The surface at issue is a helix near the C-terminal end of the target sequence, together with the strands and loops beside it. The target was a GATA-type domain-containing protein from Morchella, possibly just one domain of it, and the binder was a nanobody.

Target sequence: MASADSSRVNDHVSSGSSSGQGAAPPALFEVVKVYPSRGPMTQYRLASATTFTCSRCQRQKTAKLVATRNGQWDALLCNGCYGFIISRE

Starting nanobody: QVQLVESGGGLVQAGGSLRLSCGASGTISSKNTMGWYRQASGKQRELVASILSGRPPVYADSVKGRFTISRDNAKNTVYLQMNSLKPEDTAVYYCKAIFFSDDDFREYWGQGTQVTVSS

Folding the sequences together gives this model.
């Protein structure tokens, strides 16, 4: 088989992994524990306190506990907002 | 470590009232939610009412206007005033508390108290 097939741009297009990127933590967030999900919500413990902006309260937080809705790491929730949300369900 | 103790359940006729109490013992963080859930026989446990410190309470649609949750922070106690009770309100009622900070999250449940509404 000719090696010309290995140069096809399909690998670049098939790297449409951008469509699935919301399910995995970015490298900045070193996860050390994943707690059982509660509906669409999943809480994580990080290796060290990490700075982020909470997508619900819009406050900047530096903390070890964060949560996602539907696995979306680009819209993190702080522990206070997580507790508020699950207390209403 | 926190323990939750419910009281005030019992048997009551439809249209009647009951007041449930839930006392929390032990060390309590300043940021917390407390609330009531219920589970009827053969059904999933459901939220009845919840209150976060400094925020308005939330109620299930089926109890709005009939039930009122309140808390006494000095006694670390949450109350559920249940008015205009219906047979459909028959269930075991559970107190729940969540205590949290940026780096900690602890959830506690009481053992439950039976409420039975006869027609």
């Amino acid at each position: 088989m000719a090696s010309a097939d290995s140069s096809r741009v399909n690998d670049h297009v098939s790297s449409g992994s951008s469509s699935g990127q919301g399910a995995a933590p970015p490298a900045l967030f070193e996860v050390v524990k994943v707690y059982p999900s509660r509906g669409p919500m999943t809480q994580y413990r990080l290796a060290s306190a990490t700075t982020f902006t909470c997508s619900r309260c819009q406050r900047q937080k530096t903390a070890k506990l964060v949560a996602t809705r539907n696995g979306q790491w680009d819209a993190l929730l702080c522990n206070g907002c997580y507790g508020f949300i699950i207390s209403r369900e | 470590q926190v323990q939750l103790v419910e009281s005030g359940g019992g048997l009551v006729q439809a249209g009647g009232s009951l007041r449930l109490s839930c006392g929390a013992s032990g060390t309590i963080s300043s940021k917390n939610t407390m609330g009531w859930y219920r589970q009827a026989s053969g059904k999933q446990r459901e939220l009845v009412a919840s209150i976060l410190s400094g925020r308005p309470p939330v109620y299930a649609d089926s109890v709005k206007g009939r039930f009122t949750i309140s808390r006494d922070n000095a006694k670390n106690t949450v109350y559920l005033q249940m008015n205009s009770l219906k047979p459909e309100d028959t269930a075991v009622y559970y107190c729940k508390a969540i205590f949290f900070s940026d780096d900690d999250f602890r959830e506690y449940w009481g053992q439950g108290t039976q409420v039975t509404v006869s027609s």

All structures and binding effects described here were computed, not measured. Residues are numbered sequentially along each chain, without an antibody numbering scheme. Each variant was made from, and compared with, the best design so far, called the reference.

## Variant 1: position 33

The mutation was T to V at position 33, in CDR1. The starting nanobody could not be placed reliably on the target, so the threonine's contacts were unknown. Predicted affinity was essentially unchanged, and the reference stayed. The valine lay against target S87, apparently to little effect.

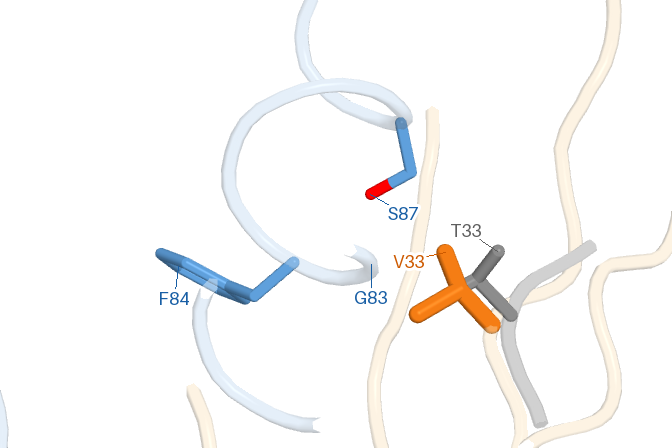
T to V at position 33 near target G83, F84 and S87, with the old side chain gray, the new one orange and target residues blue. Here and below, any dashes link polar atoms that lie close in one sampled model; the text counts only contacts that most of the models share.

## Variant 2: position 98

In CDR3, I to Y at position 98 replaced another residue with unknown contacts. The variant was predicted to bind worse. Its placement was also uncertain, leaving no structural explanation.

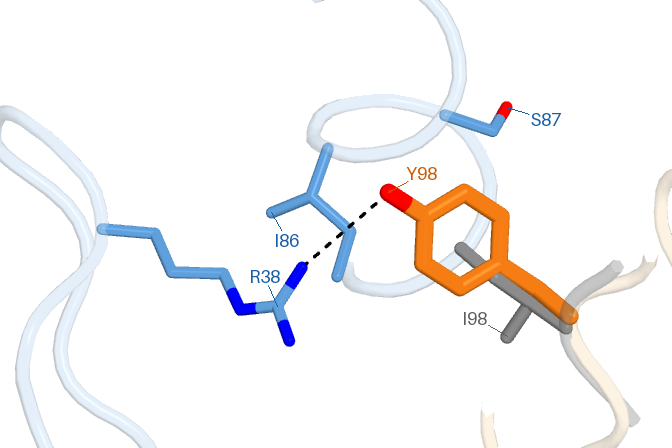
I to Y at position 98, with target R38, I86 and S87.

## Variant 3: position 58

V to F at position 58 enlarged a CDR2 residue whose partners were likewise undefined. Predicted affinity rose, and this became the reference. F58 rested against target R88, plausibly because an aromatic face suits arginine's long chain and flat, charged tip.

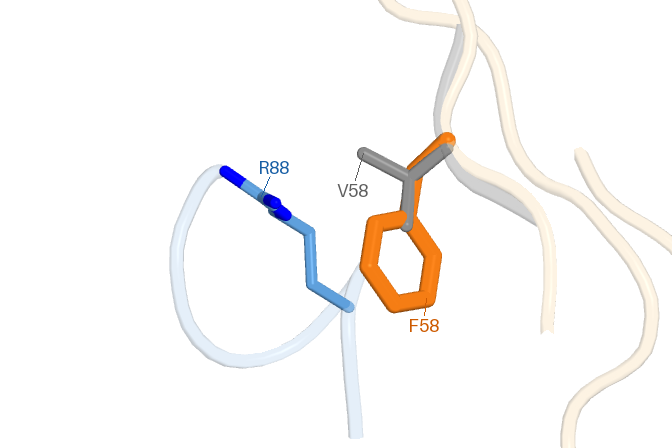
V to F at position 58 beside target R88, with the old binder laid onto the new pose.

## Variant 4: position 102

D to F at position 102 replaced a CDR3 aspartate that touched target A63. This was a far poorer predicted binder. It had no reliable placement, so contacts could not explain the loss.

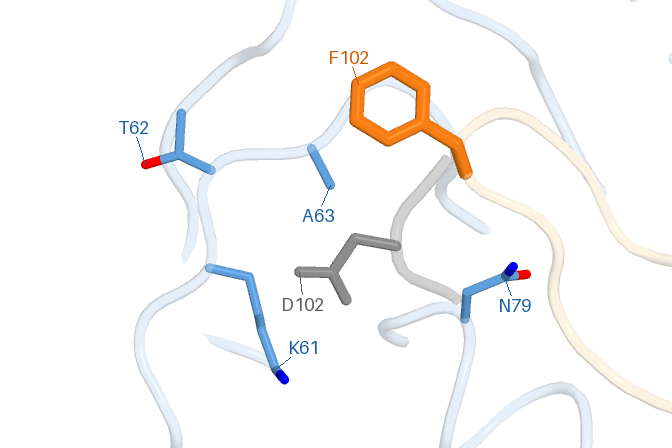
D to F at position 102, overlaid on the earlier pose near target K61, T62, A63 and N79.

## Variant 5: positions 58 and 100

F to Y at position 58 came with F to G at position 100. The old rings had met target R88 and G80, respectively. Predicted affinity fell sharply, and the binding geometry became uncertain. Glycine may have removed packing and loosened CDR3, although the tyrosine could also have contributed.

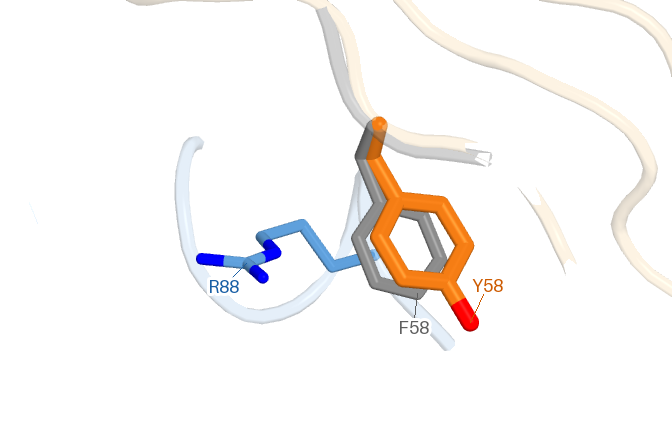
F to Y at position 58, overlaid on the earlier pose beside target R88.

## Variant 6: position 55

R to Y at position 55 replaced a CDR2 arginine lying against target F84 and near the similarly charged target R56. Predicted binding held about level, and the reference stayed. Y55 still touched F84, but binder Y37 lost its hydrogen bond to the backbone of target E89, perhaps offsetting any relief from repulsion.

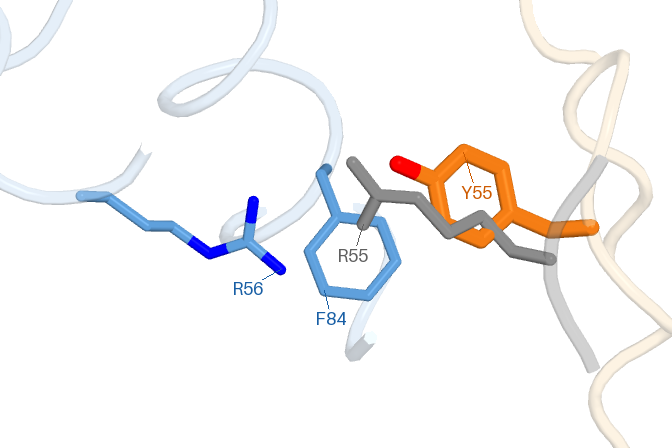
R to Y at position 55, with target R56 and F84.

## Variant 7: positions 55 and 102

R to T at position 55 was paired with D to F at position 102. The arginine had sat by target R56 and F84, the aspartate against target A63. The pair was predicted to boost binding, and both mutations were carried forward.

T55 only grazed target R56 and F84, while F102 contacted target A63 and K64 and made a backbone-to-backbone hydrogen bond with K64. Binder I98 gained contact with target G83 and lost S87, binder F100 reached target N79, and binder Y37 left target E89. Since F102 alone had fared badly, its value seemed to depend on context, perhaps on removing the charge at position 55.

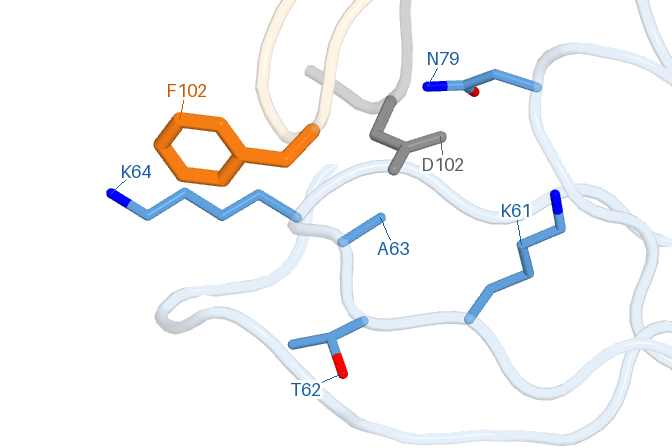
D to F at position 102, with target K61, T62, A63, K64 and N79.

## Variant 8: positions 58 and 103

F to I at position 58 accompanied D to E at position 103. F58 had touched target R88, while D103 lay against target K64 and hydrogen-bonded through its backbone to target R45. The variant was predicted to bind far worse and could not be positioned reliably. Either the lost ring or the longer acid might have spoiled the fit.

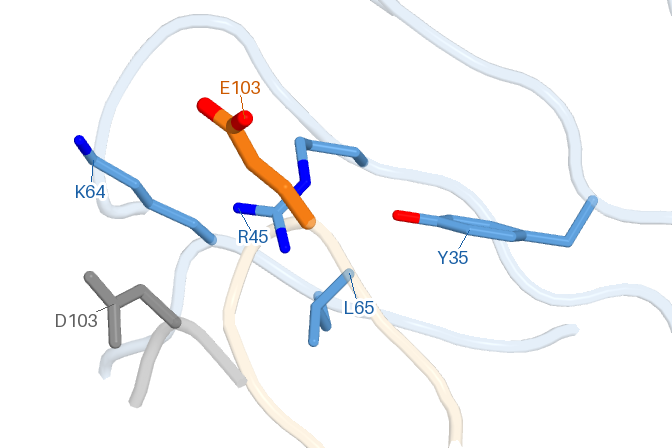
D to E at position 103, overlaid on the earlier pose near target Y35, R45, K64 and L65.

## Variant 9: position 51

I to V at position 51 shortened a CDR2 residue that only brushed target F84. Predicted affinity dropped steeply, and no dependable complex emerged. So marginal a contact did not explain the loss.

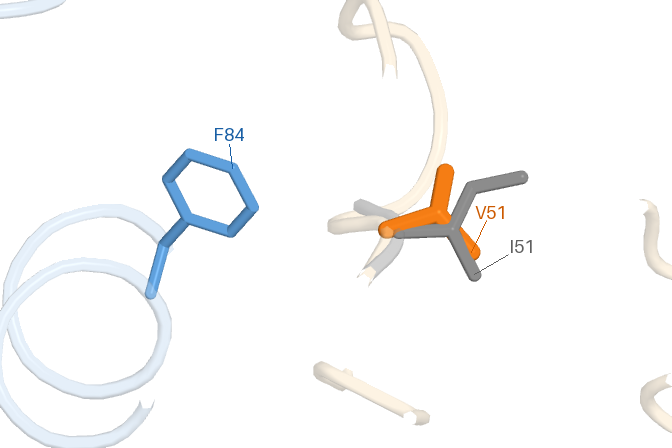
I to V at position 51, overlaid on the earlier pose beside target F84.

## Variant 10: positions 105 and 107

CDR3 received F to M at position 105 and E to M at position 107. F105 had nestled among target Q43, N79, Y82, G83 and I86, and E107 had formed a salt bridge with target R38. These mutations were predicted to diminish binding greatly. The new contacts were uncertain, but flexible, neutral methionine probably substituted poorly for the ring, the charge or both.

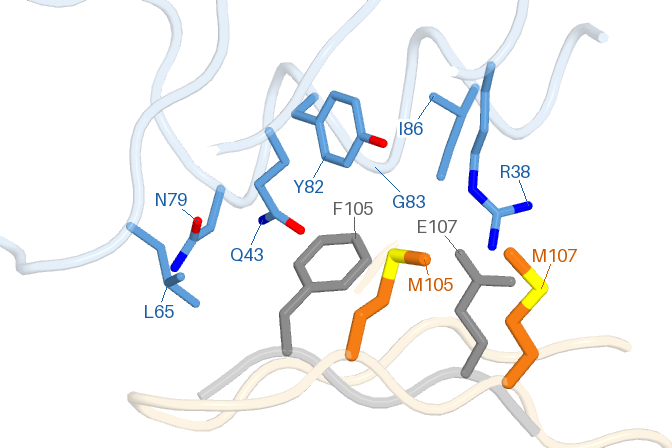
F to M at position 105 and E to M at position 107, with target residues including R38, Q43, Y82 and I86.

## Variant 11: positions 96 and 98

K to F at position 96 was combined with I to M at position 98. K96 had held a positive charge near target R38, and I98 had covered target G83 and I86. The result was a much poorer predicted binder, with no settled orientation. Any benefit from removing the repulsion was presumably outweighed by poorer fit at one or both sites.

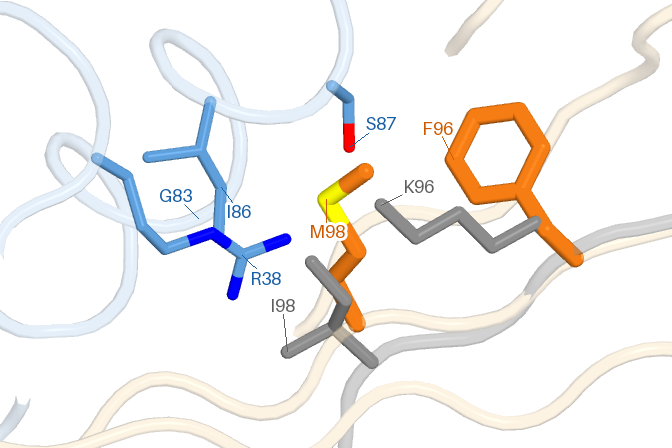
K to F at position 96 and I to M at position 98, overlaid on the earlier pose near target R38, G83, I86 and S87.

## Variant 12: position 50

S to V at position 50 altered a CDR2 serine in faint contact with target F84 and R88. Predicted affinity fell a long way. The complex became ill-defined, possibly because this site needed a small or hydroxyl-bearing side chain.

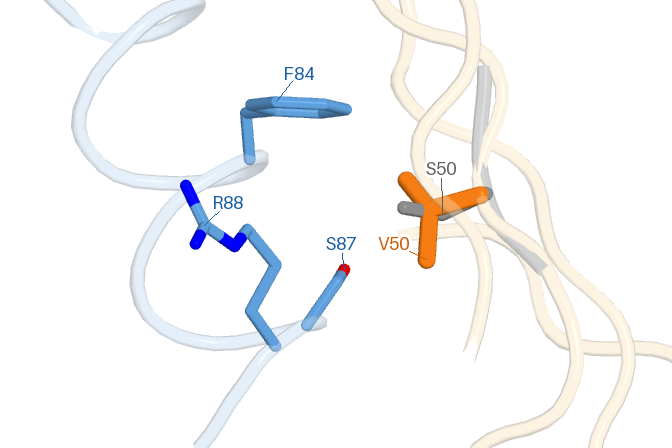
S to V at position 50, overlaid on the earlier pose near target F84, S87 and R88.

## Variant 13: positions 98 and 104

I to F at position 98 came with D to L at position 104. I98 had rested on target G83 and I86, whereas D104 skimmed target R45, L65 and N79. The variant was predicted to bind much worse, and its contacts were unresolved. As with tyrosine earlier, a ring may have been too bulky at 98, though the leucine's effect could not be separated.

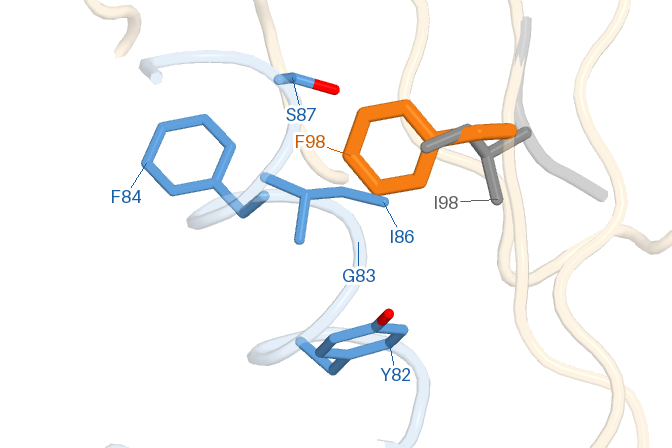
I to F at position 98, overlaid on the earlier pose near target Y82, G83, F84, I86 and S87.

## Variant 14: positions 56 and 105

P to S at position 56 was joined by F to V at position 105. The proline had lightly touched target F84, and the ring had met target Q43, N79, Y82, G83 and I86. Predicted affinity fell heavily, with no clear binding arrangement. Valine was probably too short to span that patch, and losing proline may also have relaxed CDR2.

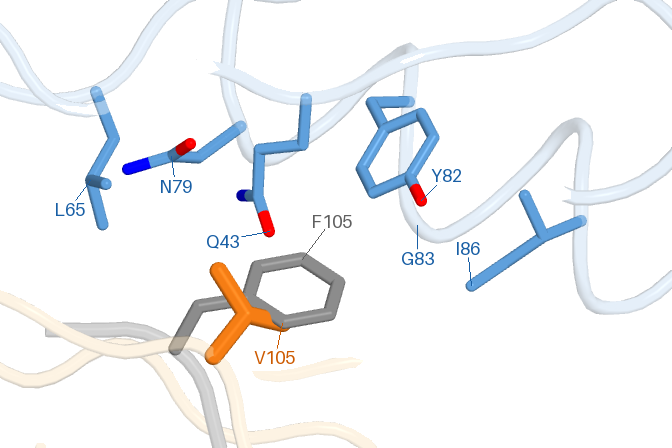
F to V at position 105, overlaid on the earlier pose near target Q43, L65, N79, Y82, G83 and I86.

## Variant 15: positions 33 and 51

T to V at position 33 and I to V at position 51 now appeared together. T33 had only grazed target G83, F84 and S87, and I51 had brushed target F84. The combination was predicted to bind far better and became the reference.

V33 settled against target G83 and F84, V51 remained marginal, and binder F58 gained contact with target F84. Exchanging threonine's hydroxyl for a methyl likely suited this nonpolar patch. Yet V33 had been neutral in the starting design and V51 alone very unfavorable, so the gain appeared to depend on the surrounding sequence.

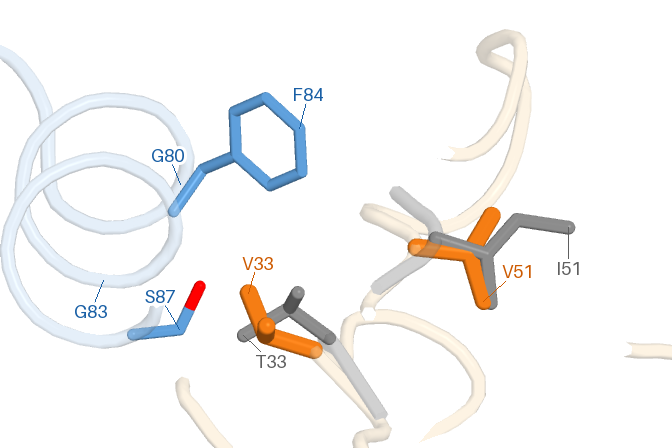
T to V at position 33 and I to V at position 51, with target G80, G83, F84 and S87.

## Variant 16: position 102

F to D at position 102 restored the original residue. F102 had leaned on target K64 and shared a backbone hydrogen bond with it. The reversal was predicted to diminish binding. D102 touched target A63 and made backbone hydrogen bonds with target K64 and L65, suggesting that nonpolar packing along the lysine mattered more here than added hydrogen bonding.

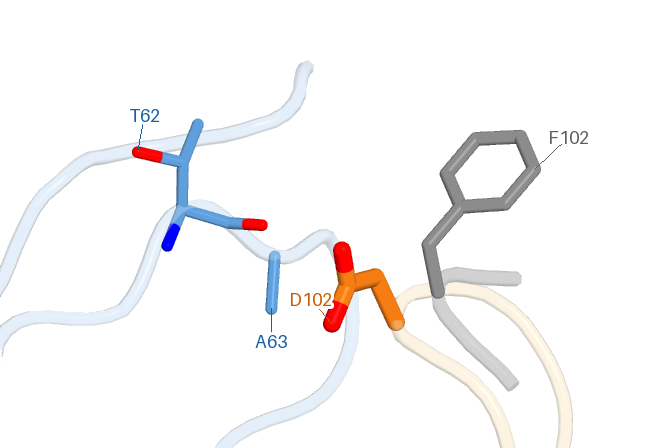
F to D at position 102 near target T62 and A63, with the old binder laid onto the new pose.

## Variant 17: position 58

F to Q at position 58 removed the ring lying against target F84 and R88. Predicted affinity fell sharply, and the nanobody's placement became doubtful. Polar, flexible glutamine presumably could not replace the aromatic surface.

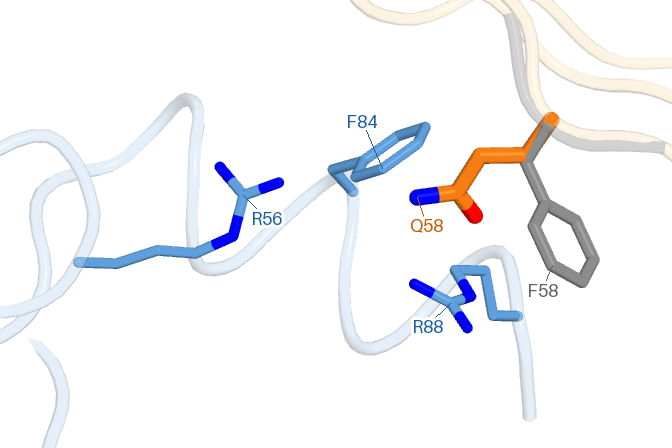
F to Q at position 58, overlaid on the earlier pose near target R56, F84 and R88.

## Variant 18: positions 58 and 107

F to I at position 58 was paired with E to A at position 107. F58 had contacted target F84 and R88, and E107 had formed the salt bridge to target R38. This was a far poorer predicted binder, without a trustworthy interface. Loss of the ring, the charge or both was the likely cause.

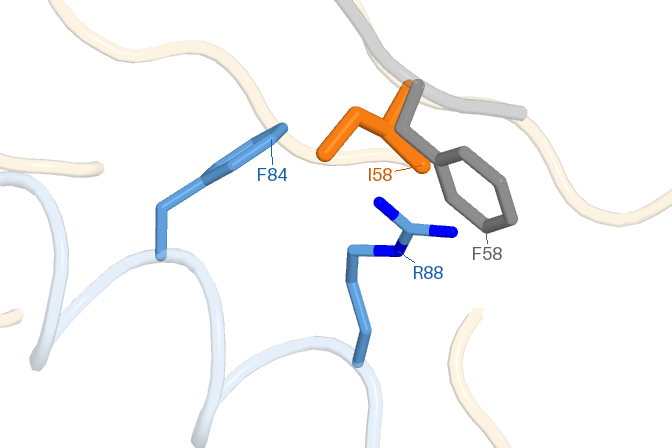
F to I at position 58, overlaid on the earlier pose beside target F84 and R88.

## The resulting design and the target's preferences

Variant 15 was the best overall and was predicted to bind far better than the start, with a confidently modelled interface. Its new residues were V33, V51, T55, F58 and F102.

Final sequence: QVQLVESGGGLVQAGGSLRLSCGASGTISSKNVMGWYRQASGKQRELVASVLSGTPPFYADSVKGRFTISRDNAKNTVYLQMNSLKPEDTAVYYCKAIFFSFDDFREYWGQGTQVTVSS

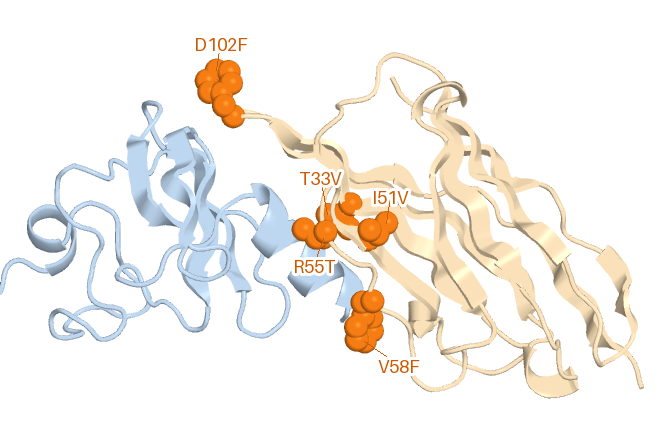
The whole final complex, with the target pale blue, the binder pale orange and side chains that differ from the start as orange spheres.

The predictions favored nonpolar cover for the target helix, whose G80 and G83 leave room for close approach. Binder V33, L52, I98, F100 and F105 supplied it, along with phenylalanine at 58 against target F84 and R88. Beside the helix, binder F102 was favored against target K64, though only in designs that also carried T55.

Polar contacts completed the modelled interface. Binder Y37 and S50 hydrogen-bonded to target S87, the backbone of binder residues 101 to 103 engaged target N79, K64 and R45, and the acidic binder E107 paired with target R38.

The predictions argued against glutamine at 58, valine at 50, tyrosine at 98, and valine at 51 without V33. They also favored keeping the rings at 100 and 105 and the acid at 107, although that evidence came only from paired mutations.